Minibinder against a serine/threonine protein phosphatase: what each mutation did at the interface

The target is a serine/threonine protein phosphatase, or possibly one domain of it, and the binder is a 65-residue helical minibinder. Nobody has measured binding for any of these designs: the structures and the affinity outcomes alike are computed predictions.

Target sequence: MSCVWITSDLHLGHKNIGKFRDDIEDTQANTDWIVDFWLKNVRKRDTVIMLGDTAFTEEAVGILAGLPGRKVQYGGNHDDLPVSSYMRAFDVIRGCEKYKKLGWLSHFPLHPDELRGHFSIHGHVHYATIDDYRYVNVCCDNLQRNIGQPMIRLTDLRQLLDKRRESKEVSYDF
Starting binder sequence: GMSEEEKREFRRFLRRVVEYYREELGGASDEQIERFLDYLMEVDEKELLIIMRLLNLMSRFFRNN

This is the structural model for those sequences.
């Protein structure tokens, strides 16, 4: 049975990523970290949803294109290559949408007035925490810090959301 | 453009991907994989993307139980 994975801000090909990401020395170490998890865990018919700032160079798009699974991108503020480049790696590219039984999927955390009773599942802020249980930061580095891996299964995310709904606390338990 | 170190790192990545798709390649031997990597290191960027995308698509449509 196939899975859906959710992550954000992979920053593949980002020359300076080692300055900002814990325990990541440089661009290659960042790539190795993501690729190691992906090849070990993502199966051929899985889907990987990426909430933006994914690949910074054509070479990084090539890496992404070779990785297994169906790939869905929500555009980020650093996804600056031509759309035609991204279309060679991504099966679907979207802006922002309310995803069934999750909430809003977008690169940026949404303004509170836009939530309308739903969670904001977002990237962009890396390790920063919005002190509001309705905001779930799925940046790969934040996920690594909080759940020990750079991507989260959709089913686990739903359990996380259920716990947040009950506790009203910012927690990554599921 | 890549330096010799960058080429070695890129080849290492390609090896991991190609080995992941070994079944799609008909159970290629290590020697066949090395020859394929030699080819992949020489193709231009556009051709490489097409090949990588094809391997991905093949793996999603051809079930190996």
């Amino acid at each position: 049975m196939s899975c859906v994975w959710i992550t954000s801000d992979l920053h593949l090909g980002h020359k300076n990523i080692g300055k900002f990401r814990d325990d990541i020395e440089d661009t290659q170490a960042n790539t190795d970290w993501i690729v190691d998890f992906w090849l070990k865990n993502v199966r051929k018919r899985d889907t990987v949803i990426m909430l933006g700032d994914t690949a910074f160079t054509e070479e990084a798009v090539g890496i992404l294109a070779g990785l297994p699974g169906r790939k869905v991108q929500y555009g980020g503020n650093h996804d600056d290559l031509p759309v035609s480049s991204y279309m060679r790696a991504f099966d679907v590219i979207r802006g922002c949408e309310k995803y069934k039984k999750l909430g809003w999927l977008s690169h940026f955390p949404l303004h509170p007035d836009e939530l309308r009773g739903h969670f904001s599942i977002h990237g962009h802020v890396h390790y920063a925490t919005i002190d509001d249980y309705r905001y779930v930061n799925v940046c790969c580095d934040n996920l690594q810090r909080n759940i020990g891996q750079p991507m989260i299964r959709l089913t686990d995310l739903r359990q996380l959301l259920d716990k947040r709904r009950e506790s009203k606390e910012v927690s990554y338990d599921f | 453009g890549m330096s010799e170190e960058e080429k070695r790192e890129f080849r290492r990545f390609l090896r991991r991907v190609v080995e992941y798709y070994r079944e799609e390649l008909g159970g290629a031997s290590d020697e066949q994989i090395e020859r394929f990597l030699d080819y992949l290191m020489e193709v231009d960027e556009k051709e490489l993307l097409i090949i990588m995308r094809l391997l991905n698509l093949m793996s999603r449509f051809f079930r190996n139980n």

The chemical problem is a mixed surface. The target offers a greasy strip (V35, L39, I63, A65, G66, L67, P68) interrupted by charge of both signs: D32, D36, E58, E59 and D91 on the acidic side, K44, R45, R70, K71 and R88 on the basic side. Its loops also expose backbone that can take hydrogen bonds. A binder has to cover the grease, pair the charges and avoid burying polar groups without partners. The starting binder used two helices for this. From helix 1, F13 lay against V35 and I63, while R12 and R16 formed salt bridges with D32 and D36. From helix 3, M52 covered A65 and G66, and R53 and R60 paired with D91. Two spots looked awkward: the binder's E45 sat near the target's E58, and its K46 near R88. Each mutant below was built on the best design so far, the incumbent.

1. The first mutant carried K46R, in helix 3. K46 had been close to the target's R88, like charge facing like charge, with no other contact. Predicted affinity rose sharply, and the mutant became the incumbent. R46 was still near R88 but now also lay against it. The likely reason is size: arginine's longer, flatter side chain can stack on a neighbor that lysine only approached. M2 and F10 also gained contact with E59, and F10 with I63, so the benefit may not have been purely local.

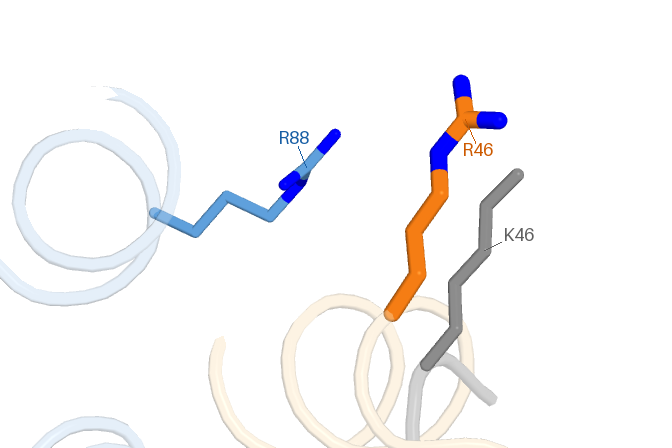
Close-up of K46R, with the old side chain in gray, the new one in orange and the target's R88 in blue. The close-ups each come from a single predicted structure, whose polar contacts are dashed; only those that persist from model to model count as bonds in the text.

2. Next came E9N and N56H together. E9, in helix 1, rested against the target's Q28; N56, in helix 3, used its side chain to hydrogen-bond the backbone of L67 and G69. Predicted affinity fell steeply, and the incumbent stayed. N9 kept its place beside Q28 and added a hydrogen bond to it. H56 touched P68 and G69 but made neither of the old backbone hydrogen bonds, a plausible cost, though this pair alone couldn't show which mutation did the harm.

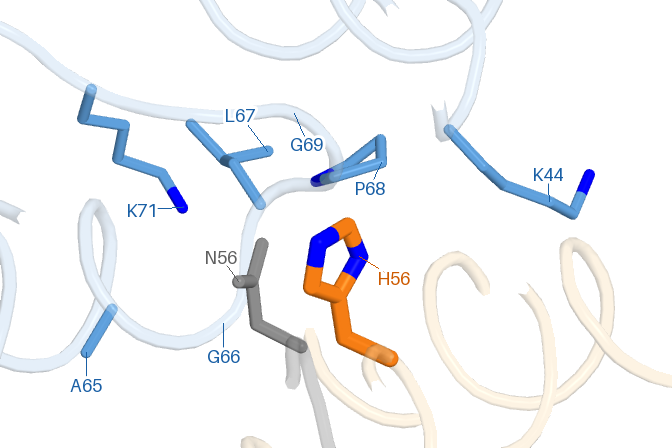
Close-up of N56H, with the target's K44, A65, G66, L67, P68, G69 and K71 drawn.

3. N56H was then made alone, replacing the same asparagine and its two backbone hydrogen bonds. Again predicted affinity dropped by a wide margin, so the incumbent kept N56. This time H56 did hydrogen-bond the backbone of G69, and it sat against P68 and G69, but the link to L67 was gone. Nearby, Y20 lost its contact with K44, and R60 its salt bridge with D91. The thinner contacts may have contributed, though they don't clearly account for so large a fall.

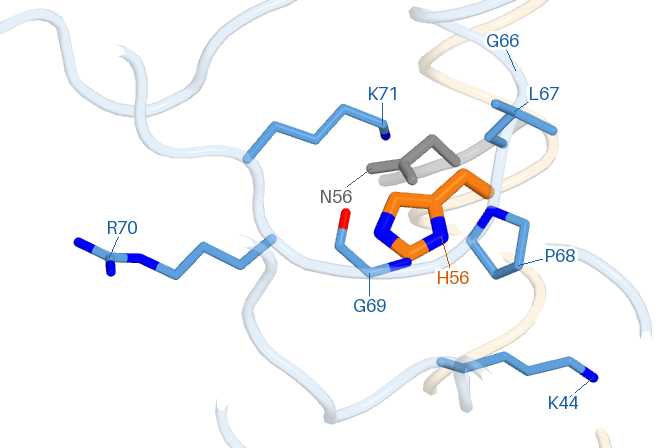
Close-up of N56H, with the target's K44, G66, L67, P68, G69, R70 and K71 drawn.

4. The next mutant put N56H alongside F10L, E24D and L49A. On helix 1, F10 lay against E59 and I63, and E24 formed a salt bridge with K44; on helix 3, L49 touched V61, S85 and R88, and N56 held the backbone of L67 and G69. Predicted affinity rose clearly, and all four mutations were carried forward. L10 kept both of F10's contacts, D24 kept its salt bridge, and A49 kept only R88. H56 again bonded the backbone of G69 and now also reached K44. R60 lost D91 here too, so that loss can't by itself explain the previous result. Histidine at 56 evidently depended on its surroundings, but which of the other three mutations helped can't be told.

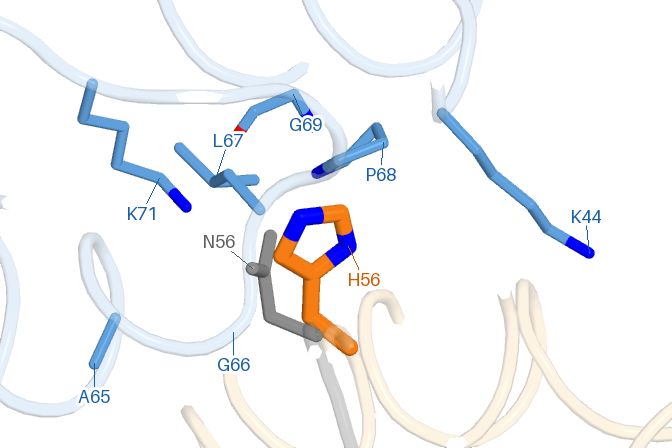
Close-up of N56H, with the target's K44, A65, G66, L67, P68, G69 and K71 drawn.

5. R46K returned position 46 to lysine in the new background. R46 had been lying against R88 despite the shared positive charge. Predicted affinity was essentially unchanged, and the incumbent kept R46. K46 also lay against R88, which it had not done in the starting design. That probably explains the tie: once lysine could make this contact, arginine's extra size brought little.

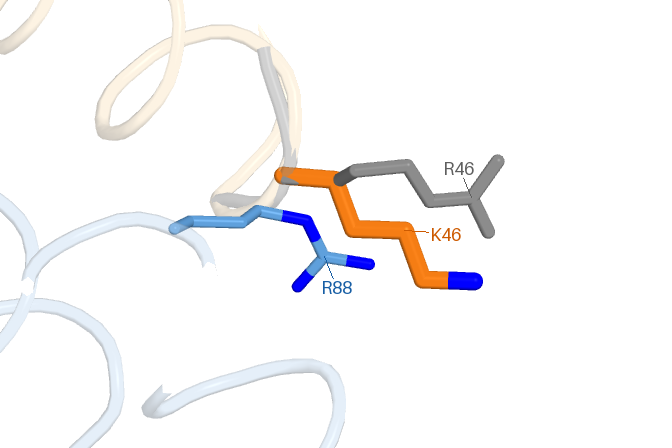
Close-up of R46K, with the target's R88 drawn.

6. Four mutations came together here: L10Q, Y20L, R46G and A49M. L10 covered E59 and I63, Y20 spanned L39, K44 and P68, and both R46 and A49 rested on R88. Predicted affinity collapsed, and the incumbent stood. The model could not place this mutant with confidence, so there are no new contacts to read. Swapping a greasy side chain for a polar one at 10 and an aromatic ring for a smaller group at 20 could both weaken the hold on the strip, but the four effects can't be separated.

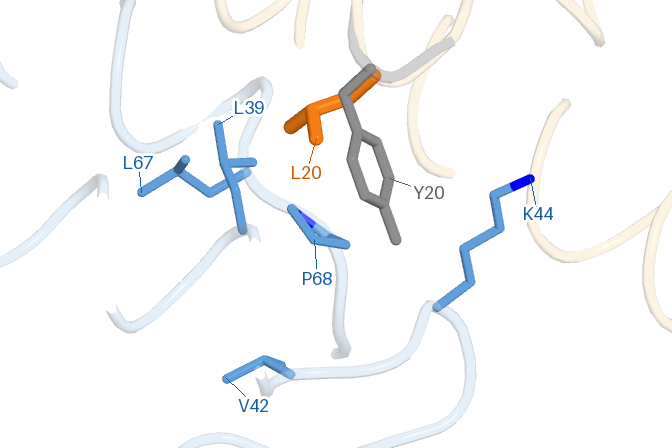
Close-up of Y20L, laid onto the earlier design's pose, with the target's L39, V42, K44, L67 and P68 drawn.

7. The next mutant changed helix 3 at four places: R46E, L48M, M52F and R53T. R46 lay on R88, L48 just grazed G62, and M52 covered G62, A65 and G66. R53 was the busiest, with side-chain hydrogen bonds to the backbone of M87 and F90 and a salt bridge with D91. Predicted affinity fell heavily, and nothing was kept. No reliable pose emerged. One likely contributor is T53, which is uncharged and so could not have paired with D91, but the blame can't be assigned within the group.

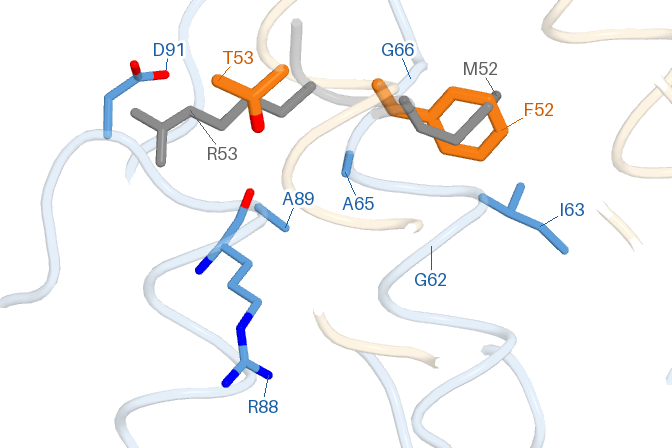
Close-up of R53T and M52F, laid onto the earlier design's pose, with the target's G62, I63, A65, G66, R88, A89 and D91 drawn.

8. S59N tested a single position near the end of helix 3, where S59 sat against K44. Predicted affinity went down sharply, and the incumbent kept serine. On paper the new residue looked busy: N59 hydrogen-bonded the backbone of L67 and G69 and touched P68 and G69. But the whole binder had shifted, and M2 and L10 had let go of E59 and I63. Asparagine's larger polar side chain probably favored a different docking, at the expense of contacts elsewhere.

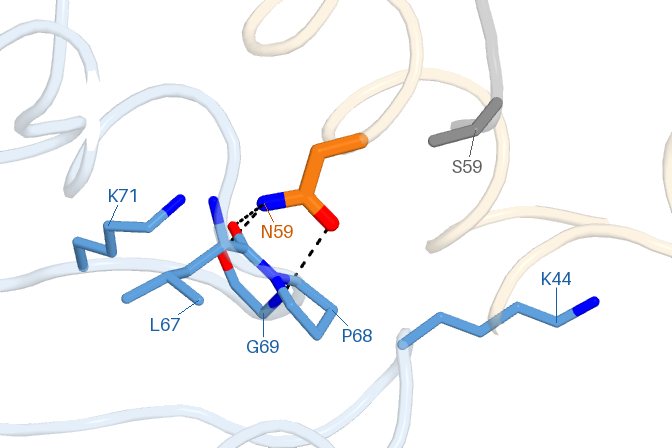
Close-up of S59N, with the old binder laid onto the new pose and the target's K44, L67, P68, G69 and K71 drawn.

9. E9N was now tried by itself, replacing the glutamate that rested against Q28. Predicted affinity barely moved, and the incumbent retained E9. N9 touched Q28 just as E9 had. With the contact preserved and Q28 uncharged, the loss of a negative charge seems to have mattered little. That makes N9 an unlikely main culprit in the earlier pair, although the background had changed since.

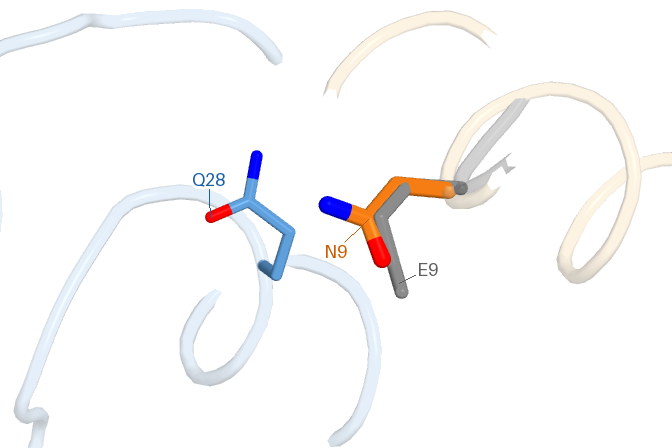
Close-up of E9N, with the target's Q28 drawn.

10. R60Q altered a helix 3 residue whose side chain lay against K44 and whose own backbone hydrogen-bonded R45. Predicted affinity held level, and R60 stayed in the incumbent. Q60 still touched K44, and its side chain now hydrogen-bonded K44's backbone, while the bond to R45 was no longer seen. An uncharged polar group beside a lysine is reasonable chemistry, and one hydrogen bond may simply have made up for the other.

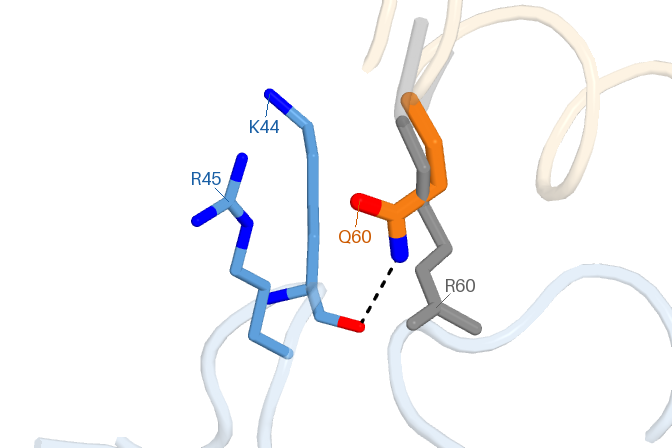
Close-up of R60Q, with the target's K44 and R45 drawn.

11. L10G removed the side chain that covered E59 and I63. Predicted affinity fell a long way, and L10 remained. No trustworthy pose came back. Glycine has no side chain to cover I63, and it also tends to loosen a helix; either could be responsible.

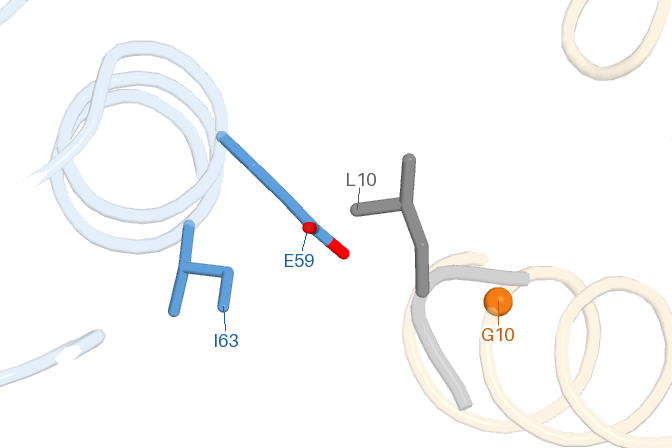
Close-up of L10G, with the target's E59 and I63 drawn.

12. This mutant combined M2L, F13H, L14R and R53D. M2 touched E59, F13 sat among Q28, T31, D32 and I63, L14 only skimmed I63, and R53 held D91 and the backbone of M87 and F90. Predicted affinity plunged, and the incumbent was unchanged. With no dependable pose, only the chemistry can be judged: D53 would have put a negative charge near the target's D91, where a salt bridge had been. How much the other three contributed is unknown.

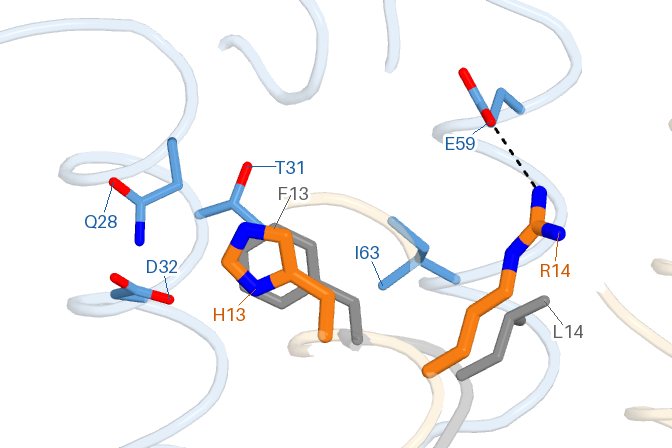
Close-up of F13H and L14R, with the target's Q28, T31, D32, E59 and I63 drawn.

13. R16H, Y20M, Y21S and N65D were changed at once. R16 formed salt bridges with D32 and D36; Y20 covered L39, K44 and P68; Y21 touched K44 and hydrogen-bonded the backbone of G66; N65 brushed K44 and R45. Predicted affinity fell drastically, and none of the four was kept. The binder could not be confidently docked. Losing two aromatic rings from helix 1 is a reasonable suspicion, but no single mutation was isolated.

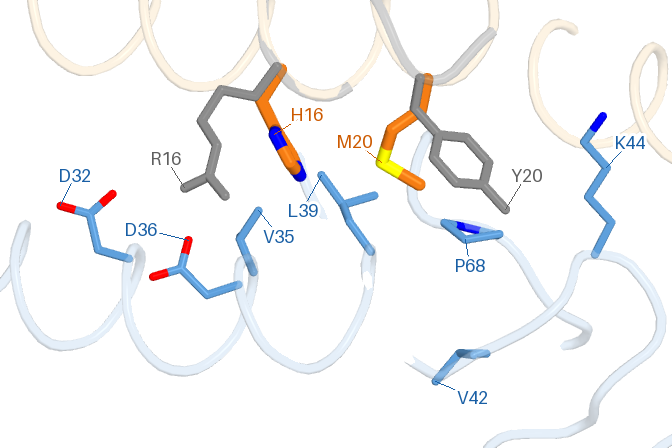
Close-up of Y20M and R16H, laid onto the earlier design's pose, with the target's D32, V35, D36, L39, V42, K44 and P68 drawn.

14. Another group followed: M2K, V17H, E45L and M52Y. M2 lay on E59, V17 on G66, E45 against E58 despite the matching charge, and M52 over G62, A65 and G66. Predicted affinity again dropped severely, and the incumbent survived. No pose was firm enough to interpret. The histidine at 17 would have put a polar ring where a small greasy side chain had been, a plausible problem, but only one of several candidates.

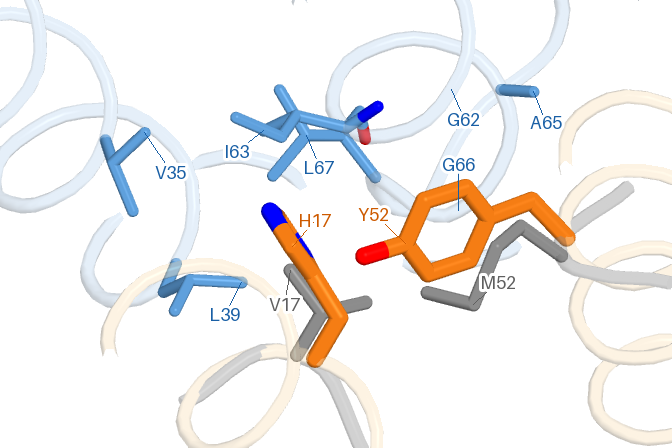
Close-up of M52Y and V17H, laid onto the earlier design's pose, with the target's V35, L39, G62, I63, A65, G66 and L67 drawn.

15. R16Q, made alone, took away the arginine that bridged to D32 and D36. Predicted affinity stayed about where it was, and the incumbent kept R16. Q16 made only glancing contact with D32, V35 and L39. Losing both salt bridges at so little cost suggests that they contributed little to the prediction.

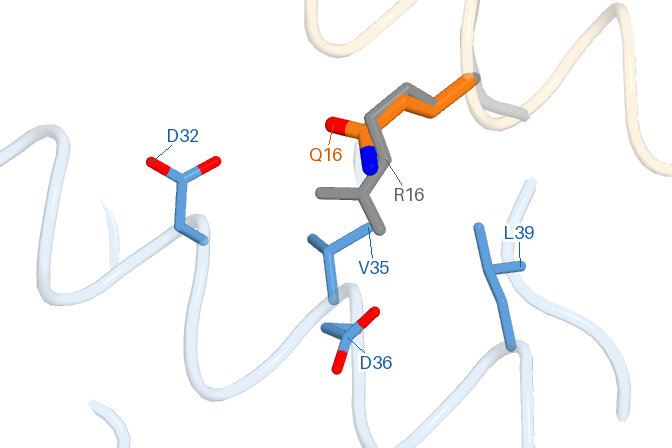
Close-up of R16Q, with the target's D32, V35, D36 and L39 drawn.

16. M52N changed the methionine lying over G62, A65 and G66. Predicted affinity sank dramatically, and M52 stayed. The mutant had no confidently modelled pose. Asparagine is shorter and polar, so it probably could not replace methionine's greasy cover over this patch.

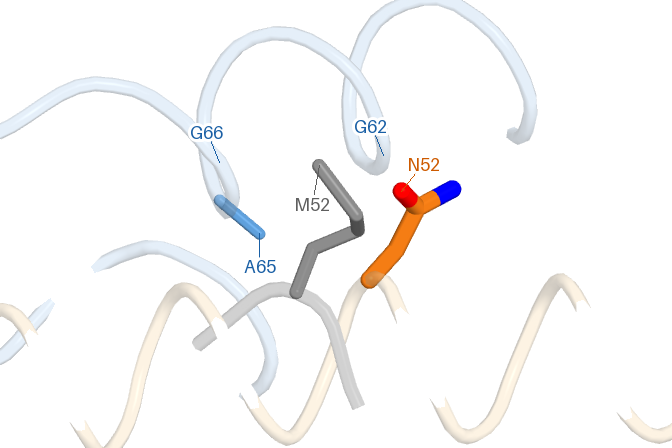
Close-up of M52N, with the target's G62, A65 and G66 drawn.

17. The last mutant paired V17I with H56W. V17 touched only G66, while H56 lay against K44, P68 and G69 and hydrogen-bonded the backbone of G69. Predicted affinity rose clearly, and both mutations were adopted. I17 now reached I63 and L67 as well as G66. W56 covered K44, P68, G69 and R70, and its side chain hydrogen-bonded the backbone of K44 instead of G69. Both side chains are larger and greasier than those they replaced, which suits this surface, but the pair can't be split into separate contributions.

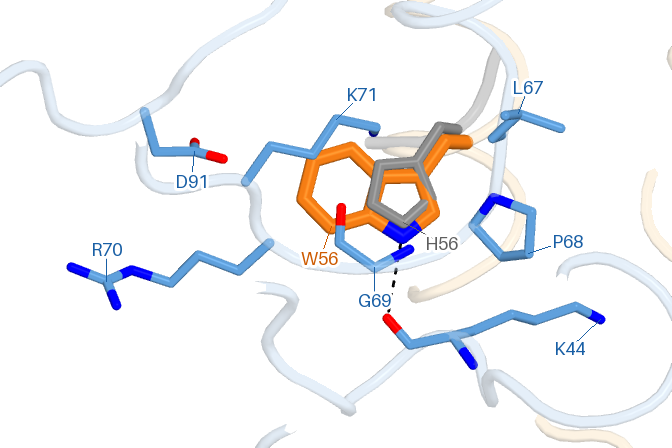
Close-up of H56W, with the target's K44, L67, P68, G69, R70, K71 and D91 drawn.

That last mutant was the best design overall, with predicted affinity far above the starting binder's. It differed from the start by F10L, V17I, E24D, K46R, L49A and N56W.

Final binder sequence: GMSEEEKRELRRFLRRIVEYYREDLGGASDEQIERFLDYLMEVDERELAIIMRLLWLMSRFFRNN

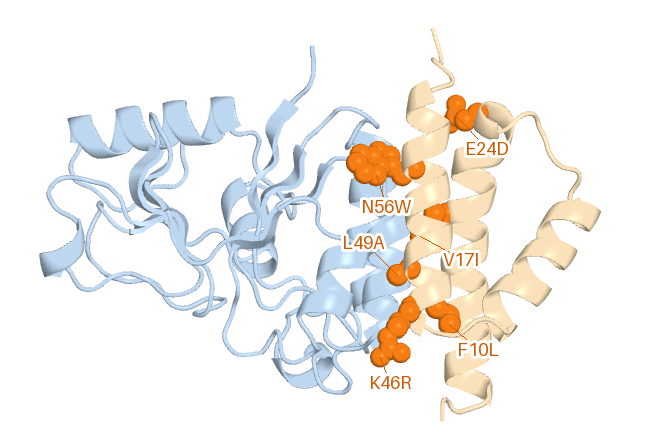
The whole final complex, with the target in pale blue, the binder in pale orange and the side chains that differ from the start as orange spheres.

What does this target want from a binder? The predictions favor greasy cover over the strip first. The clearest evidence comes from mutations made alone. Position 52 needed methionine over A65 and G66, since asparagine failed there; phenylalanine and tyrosine failed only within groups, so they remain unjudged. Position 10 needed a real side chain against I63 and E59: leucine served, and glycine did not. Position 59 was best left as a small serine beside K44, because asparagine came with a shifted pose.

Positions 17 and 56 appeared to reward size, with isoleucine reaching I63 and L67 and tryptophan spreading across K44, P68, G69 and R70. They were improved together, so that advice is provisional. Histidine at 56 did badly alone and well in company, a reminder that a mutation's value depends on its background.

Charge mattered less evenly. Arginine or lysine served equally at 46 in the later background, and positions 9, 16 and 60 tolerated uncharged polar replacements. R53, paired with D91, is sensible to keep, as are the aromatics F13, Y20 and Y21, but they were changed only within failing groups. What the predictions advise against is putting short polar side chains over the A65 and G66 patch, stripping position 10 bare, or enlarging position 59 with a polar group.